Side-chain changes in a nanobody against a putative Se/S carrier protein

The starting design is a nanobody (VHH) modelled against a largely helical face of the putative Se/S carrier protein-like domain-containing protein from Denitrobacterium detoxificans. All structures and binding changes described here are computational predictions, not experimental observations.

Target sequence, possibly one domain of the protein: MRLFSGKTETALVVAFDSTASAFAFSDAAGPAGIEGRLVPTPRSLSAGCGMAWRGAPASRESVESLLAAEGIDDARIALLQLK

Starting nanobody: DVQLVESGGGLVQAGGSLRVSCAASGRTSSIYVMGWFRQAPGKEREFVAAIIWSSGTTYYADSVKGRFTISRDSAKNTVYLQMNSLKPEDTAVYYCAAFVLISKNPELGRRFYDYWGQGTQVTVSS

This is the structural model for those sequences.
């Protein structure tokens, strides 16, 4: 019998090298209609500024487009099982 | 350059409230974000709260959401952190930070400088 991990889900995570980039992305995401929130960088990523953005996996293309439009070049995108 | 001065730290009993403030001076016109970080002894500095200067949009660490409120007075270039329902684990030096948007040339994209205050001690007794 497999132990159910129903309190975790696949999330799209964007990690940043600079704290300011995390804020810049999060501030632009709201008006762009991209749901998500700032979170502490998950331990599985182990690098960056300690701040990350979390959203739905379906948002990947929109997130990539927004990063480019905002000129944010210190971001890394991952799909992770969280919570 | 931007100078940041925190004030309002102190000793408070668990369950109590405290308000810290941070006044920015100098070249403040390019401030993009102001916020609060904290560092307890032997721990890494962690994010607490931030406010986007132009829009007033706020962000909170999950550990303080619902208990802490960040606000601003843009006329005074001052940010405030109202800390309610304080817990012993909120004990830390609280640092004000300002993030200034700078673009050095078109090929570099967005660039930021971060400015930090000297910190103010908040101690929550159990």
């Amino acid at each position: 019998m497999r132990l159910f991990s129903g309190k975790t889900e696949t999330a799209l995570v964007v990690a940043f090298d600079s704290t300011a980039s995390a804020f810049a992305f999060s501030d632009a995401a709201g008006p762009a209609g991209i749901e998500g929130r700032l979170v502490p960088t998950p331990r599985s990523l182990s690098a960056g500024c300690g701040m990350a953005w979390r959203g739905a996996p379906a948002s990947r293309e929109s997130v990539e487009s927004l990063l480019a439009a905002e000129g944010i070049d210190d971001a890394r995108i991952a799909l992770l099982q969280l919570k | 350059d931007v100078q940041l001065v925190e004030s309002g730290g102190g000793l408070v009993q668990a369950g109590g409230s405290l308000r810290v403030s941070c006044a920015a001076s100098g070249r403040t016109s390019s401030i993009y974000v102001m916020g609060w970080f904290r560092q307890a002894p032997g721990k890494e500095r962690e994010f607490v709260a931030a406010i986007i200067w132009s829009s007033g949009t706020t962000y909170y660490a999950d550990s303080v959401k619902g208990r802490f409120t960040i606000s601003r007075d843009s006329a005074k270039n001052t940010v405030y952190l109202q800390m309610n329902s304080l817990k012993p684990e909120d004990t830390a030096v609280y640092y004000c930070a300002a993030f200034v948007l700078i673009s050095k040339n078109p090929e570099l994209g967005r660039r930021f400088y971060d400015y930090w205050g000297q910190g103010t001690q908040v101690t929550v007794s159990s």

Residues are numbered sequentially along each chain, not by an antibody scheme. Target F23 lies at the centre of the site, surrounded by binder V33 from CDR1, F47 from the framework, and A50 and Y59 from CDR2. Binder F47 also touches target M51, while Y59 reaches target S26 and L38 and hydrogen-bonds to the backbone of target D27. Nearby, binder Y32 rests on target A24, binder I52 on target D27, and binder F37, F99 and F112 together cover target T19 and A20. In CDR3, R110 and R111 form salt bridges with target E70 and D73, respectively.

The first mutant, Y32W/S55I/F99M, scores far below the starting design. It enlarges the ring on target A24, puts a hydrophobic side chain near target D27, and replaces the ring over target T19 and A20 with a flexible methionine. No reliable pose emerges, so the contacts cannot show which change is responsible. The starting design remains the running best.

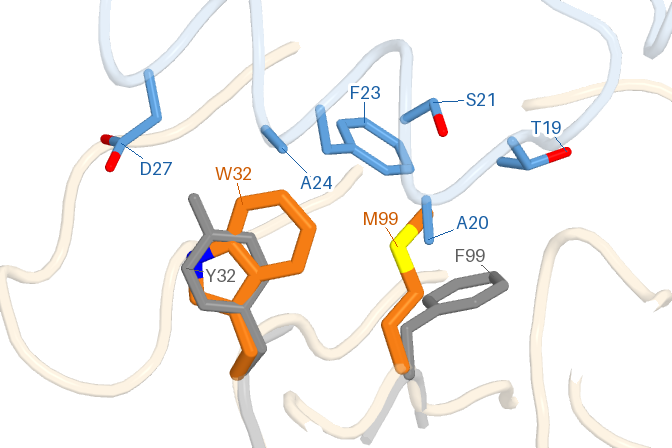
Y32W and F99M laid onto the earlier pose near target T19, A20, F23 and A24, with old side chains gray, new ones orange and target residues blue. Throughout, dashed lines are the polar contacts of just the one model drawn; the description keeps to bonds found in a majority of the models.

With Y32F/S55H/P106K, computed binding goes up. Binder F32 keeps the contact with target A24 and adds target F23. In CDR2, S55 only grazed target D27, whereas the longer histidine hydrogen-bonds to it. Position 106 in CDR3 has no stable contact before or after. Either new interaction could account for the gain, and all three changes enter the running best.

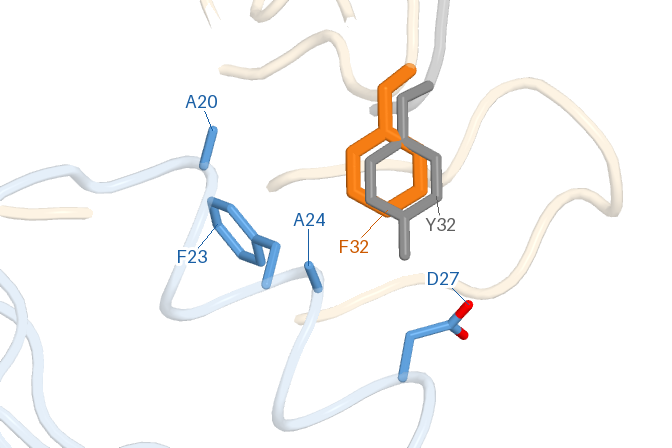
Binder Y32F beside target A20, F23, A24 and D27.

V33A/H55T scores below the running best and is dropped. Binder A33 still touches target F23, though alanine offers less nonpolar surface than valine, and T55 loses the hydrogen bond to target D27. Both side chains are smaller than those they replace, and either could contribute to the loss.

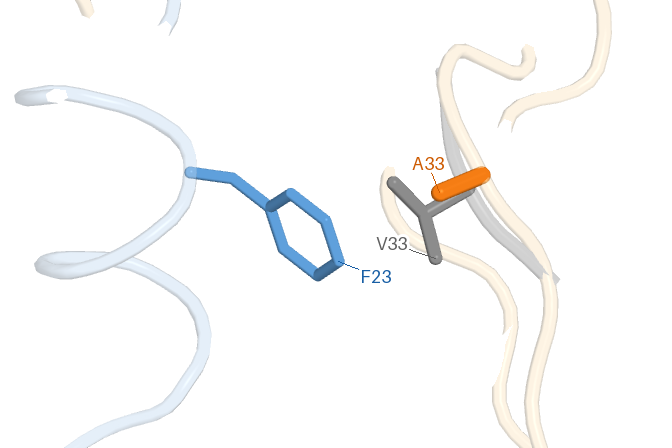
V33A next to target F23, with the old binder laid onto the new pose.

R111K leaves computed binding about where it was. The CDR3 arginine formed a salt bridge with target D73, while the lysine only brushes that residue. This suggests that the bridge adds little, as is common for charge pairs exposed to water. R111 stays.

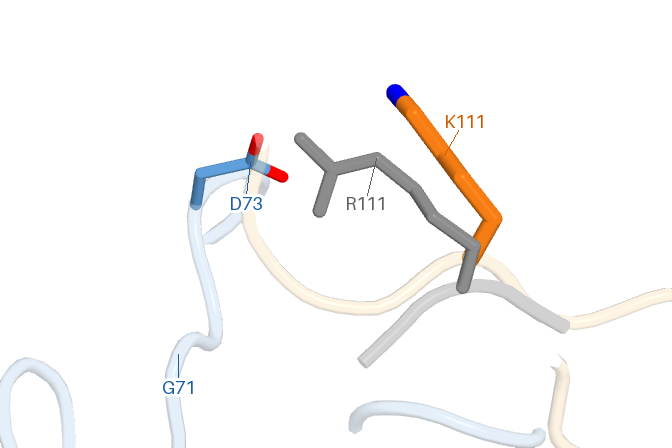
Binder R111K with target G71 and D73.

H55R/R111K also scores level with the running best. Binder R55 replaces the histidine's hydrogen bond to target D27 with a salt bridge, and K111 makes no lasting contact. Since R111K alone is neutral, arginine and histidine appear to be comparable partners for target D27 in this background. Neither change is kept.

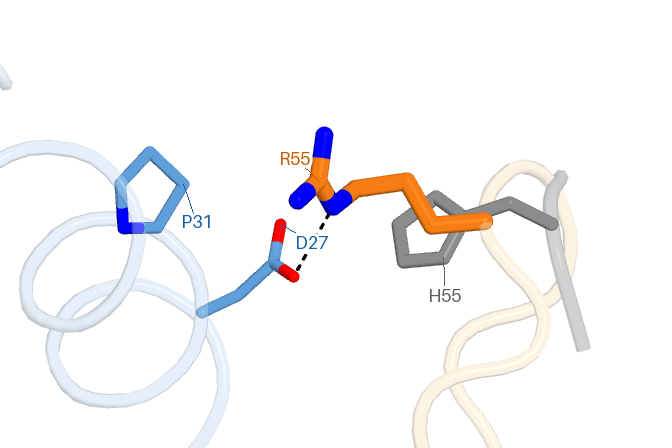
Binder H55R with target D27 and P31.

T58I/Y59F, two adjacent changes in CDR2, scores above the running best and replaces it. Position 58 has no steady hold on the target with either residue. Binder Y59 lay against target F23, S26 and L38, and F59 lies against target S26, D27 and L38. Losing the hydroxyl may let the ring settle more favorably along the helix, although an indirect effect of I58 cannot be excluded.

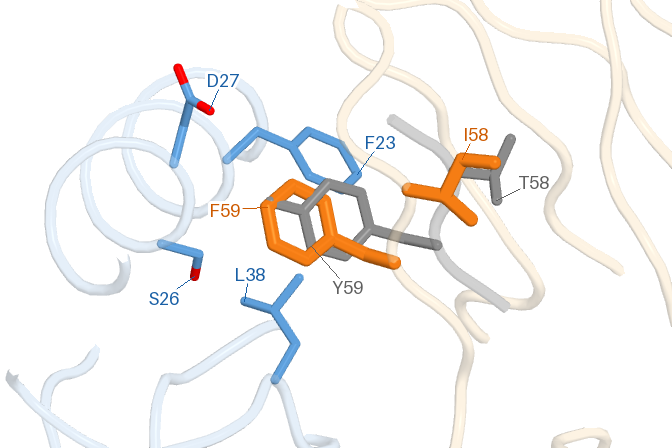
Binder Y59F and T58I, shown with target F23, S26, D27 and L38.

Computed binding goes down with F32E/F99H. The two binder phenylalanines together covered target T19, A20, F23 and A24. The mutant adopts a different pose, in which H99 touches and hydrogen-bonds to target E64, while E32 sits close to that same negative charge. Polar replacements seem unable to hold the original, mostly nonpolar patch, and both phenylalanines are retained.

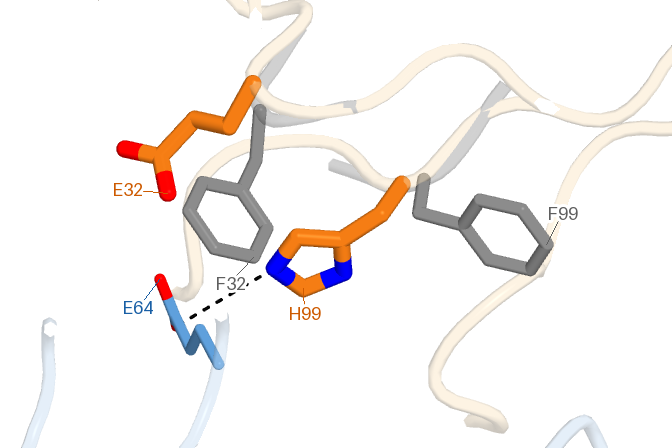
F99H and F32E near target E64, with the old binder laid onto the new pose.

K104G/L108E raises computed binding and becomes the running best. Neither new CDR3 residue has a stable target contact, and the faint touch of L108 on target D73 disappears. Elsewhere in the loop, however, the previously introduced K106 now lies against target E70 and forms a salt bridge with it. The flexibility of glycine or the altered charge may let the loop rearrange, but the two changes are not tested separately.

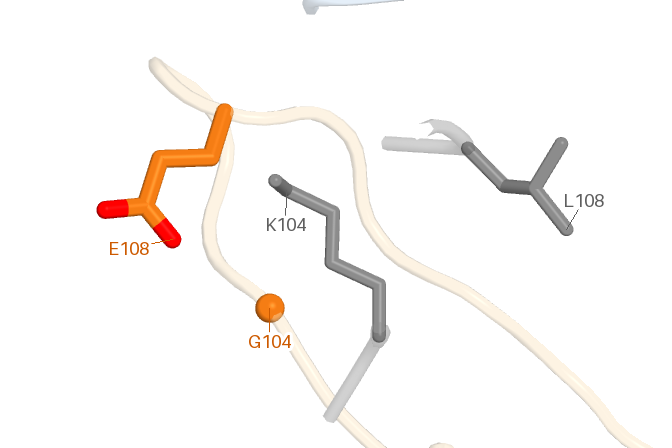
K104G and L108E, with the old binder laid onto the new pose and no target residue close enough to draw.

F32Y, a return to the starting residue, scores below the running best. The tyrosine keeps target A24 but loses target F23. This single change isolates the cost of one hydroxyl and suggests that Y32F contributed to the earlier gain. F32 stays.

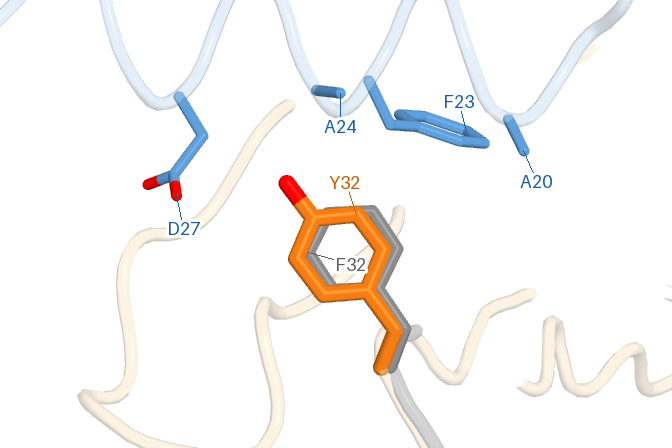
Binder F32Y beside target A20, F23, A24 and D27.

With F32L/A50P/I52L, computed binding falls sharply, and the mutant is discarded. Binder F32 and A50 both touched target F23, and I52 lay on target D27. The mutant cannot be placed with confidence, so its contacts are unknown. Proline may distort the strand leading into CDR2, but either leucine could also fit poorly.

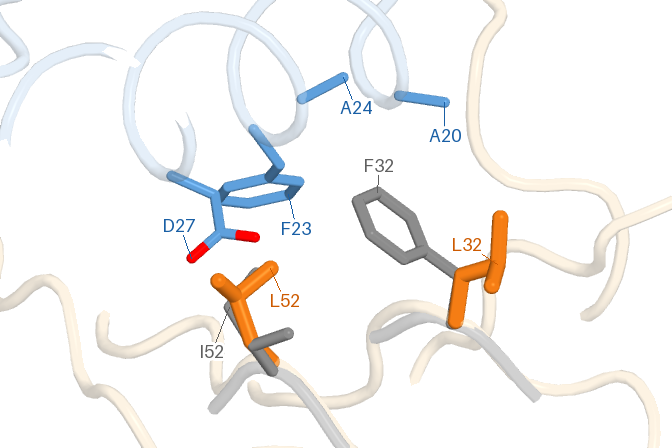
Binder I52L and F32L laid onto the earlier pose, with target A20, F23, A24 and D27.

Y113K scores above the running best and is carried forward. Neither tyrosine nor lysine at this CDR3 position makes a persistent contact with the target, so the contacts do not explain the gain. An effect on loop shape or a longer-range attraction to this acidic site is possible.

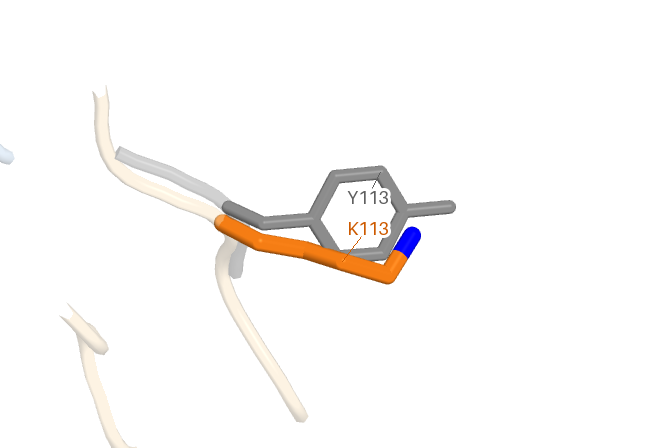
Binder Y113K, with no target residue near enough to be shown.

F32Y/F99W/F112V scores far below the running best and yields no dependable pose. It alters three binder rings that covered target T19, A20, F23 and A24. F32Y is already unfavorable alone, and the larger drop here suggests an added cost from the bulkier W99, the smaller V112, or both. None is kept.

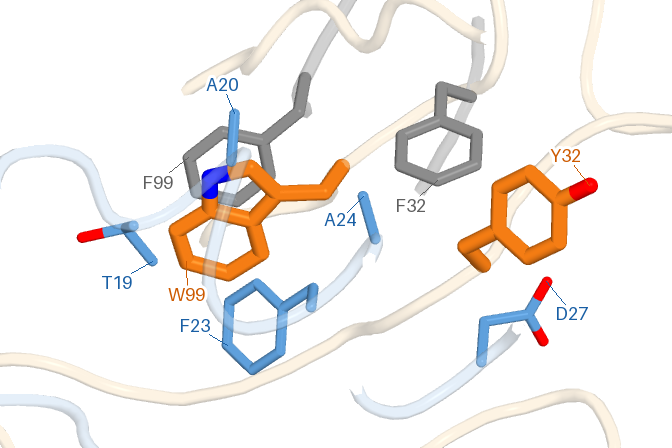
Binder F99W and F32Y with target T19, A20, F23, A24 and D27.

F59S/G109L sends computed binding far down and is rejected. Where binder F59 lay across target S26, D27 and L38, serine barely reaches S26 and L38. Binder F47 also loses target L38, and binder D62 loses its packing against target R37. In CDR3, L109 gains contact with target G71 and D73, where glycine only skimmed G71. Removal of the ring is the likelier cause, since neighboring contacts loosen too, though it is not isolated.

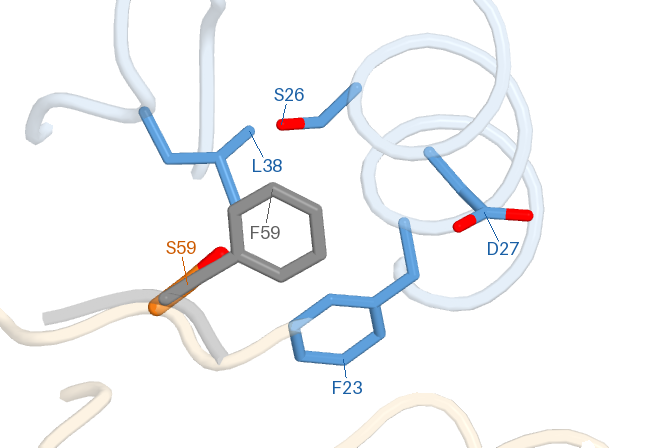
Binder F59S with target F23, S26, D27 and L38.

V33L scores below the running best. Leucine touches target F23 as valine did, but the packing around that ring shifts: binder F59 gains contact with it and binder F99 loses contact. The extra bulk apparently disturbs an already close fit, and V33 is retained.

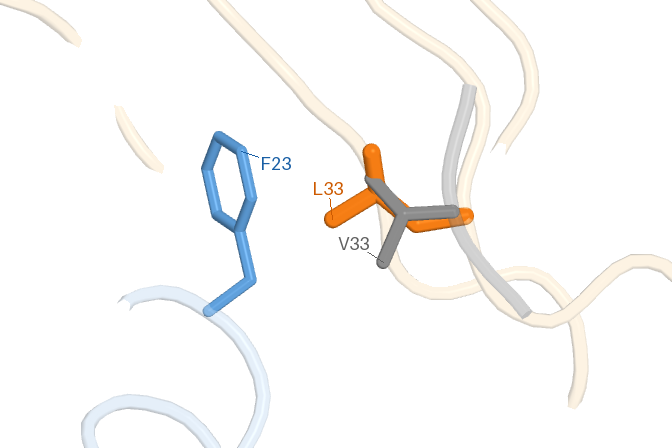
Binder V33L against target F23.

Computed binding also goes down for F32Y/F59Y, which restores both starting tyrosines. Binder Y32 hydrogen-bonds to target D27 but again loses target F23. Binder Y59 hydrogen-bonds to the backbone of target S26 and D27 and still rests on S26 and L38. The added bonds bring no net benefit, perhaps because the hydroxyls must give up water to form them. As F32Y alone is unfavorable, the share of F59Y is uncertain, and neither is adopted.

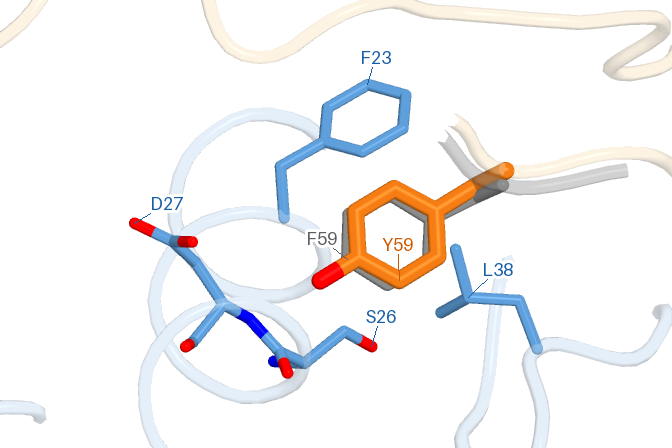
Binder F59Y with target F23, S26, D27 and L38.

F32M/F59L scores far below the running best, which stays unchanged. Both positions remain hydrophobic, but they lose the rings that lay on target F23 and A24 and on target S26, D27 and L38. No trustworthy pose is found. Hydrophobicity alone thus seems insufficient, and at least one of the two positions probably needs a broad, flat side chain.

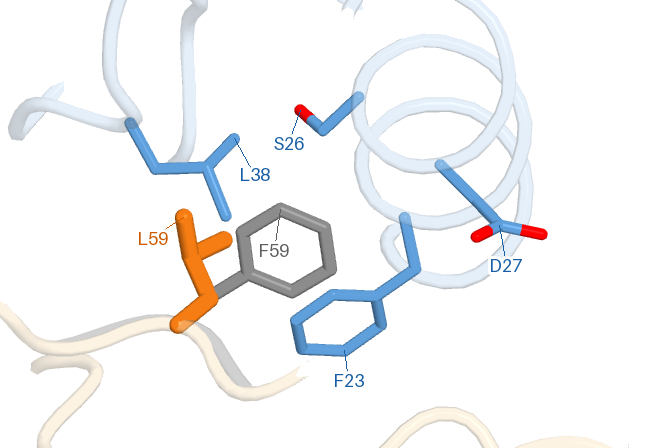
Binder F59L laid onto the earlier pose, with target F23, S26, D27 and L38.

For H55R/F59Y/G104T, computed binding drops steeply. Binder R55 forms a salt bridge with target D27 and touches target P31, and Y59 hydrogen-bonds to target S26 but no longer lies on D27. T104, like the glycine, stays off the target, yet binder K106 loses its packing and salt bridge with target E70. Since H55R appeared neutral earlier, the hydroxyl at 59 and a less flexible CDR3 are the more plausible causes. All three changes are dropped.

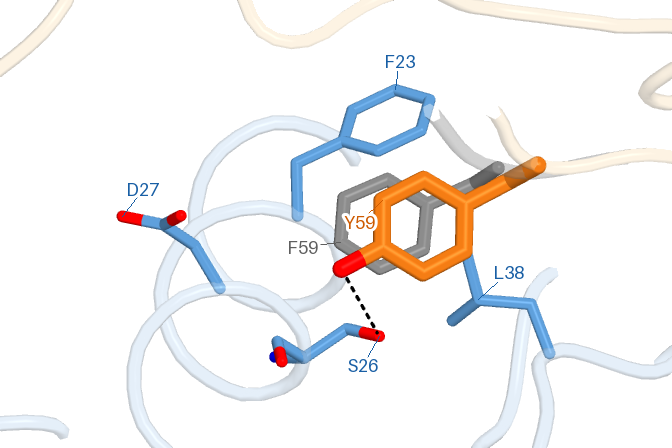
Binder F59Y in the triple mutant, with target F23, S26, D27 and L38.

G109K makes no appreciable difference to computed binding and is not kept. The glycine hardly touched target G71, whereas the lysine lies against target D73 and forms a salt bridge with it. Binder K106 meanwhile loses its bridge to target E70, so one charge pair may simply be traded for another.

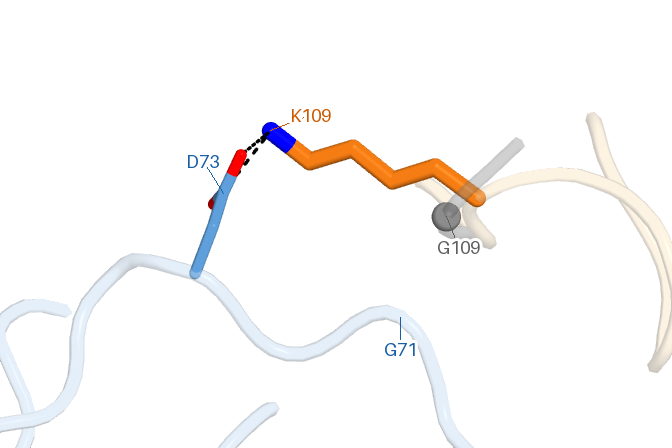
Binder G109K with target G71 and D73.

The best design overall is the one completed by Y113K. It carries Y32F/S55H/T58I/Y59F/K104G/P106K/L108E/Y113K, scores far above the starting design, and has a confidently predicted interface.

Final nanobody: DVQLVESGGGLVQAGGSLRVSCAASGRTSSIFVMGWFRQAPGKEREFVAAIIWSHGTIFYADSVKGRFTISRDSAKNTVYLQMNSLKPEDTAVYYCAAFVLISGNKEEGRRFKDYWGQGTQVTVSS

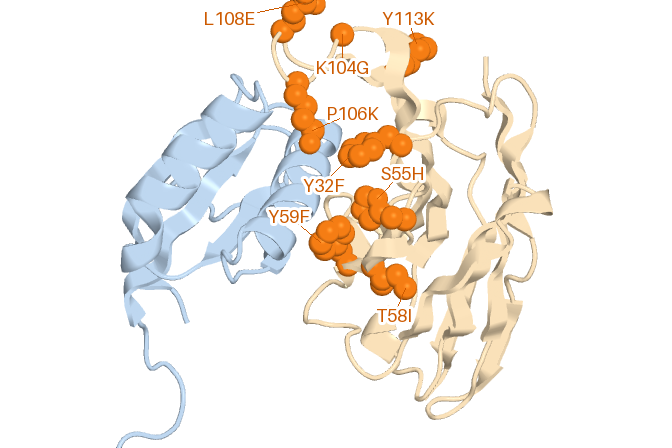
The whole final complex, with the target pale blue, the binder pale orange and side chains that differ from the start as orange spheres.

The predictions favor a binder that encloses target F23 in closely fitted nonpolar side chains, here binder F32, V33, F37, F47, A50 and F99, with F112 extending the cover over target A20. Single changes support phenylalanine over tyrosine at binder position 32 and valine over leucine at 33. Combined changes point to phenylalanine at 59, across target S26, D27 and L38, and to a hydrogen-bond donor at 55 that is long enough to reach target D27.

Around this core, the favored design pairs binder K106 and R110 with target E70, and binder D62 with target R37, while salt bridges to target D73 show little net value. It also carries G104, E108 and K113 in CDR3, whose predicted benefit appears to be indirect. The predictions argue against replacing the core phenylalanines with smaller, polar or bulkier residues, although most of that evidence comes from combined changes, and against giving up ring packing in exchange for extra hydrogen bonds.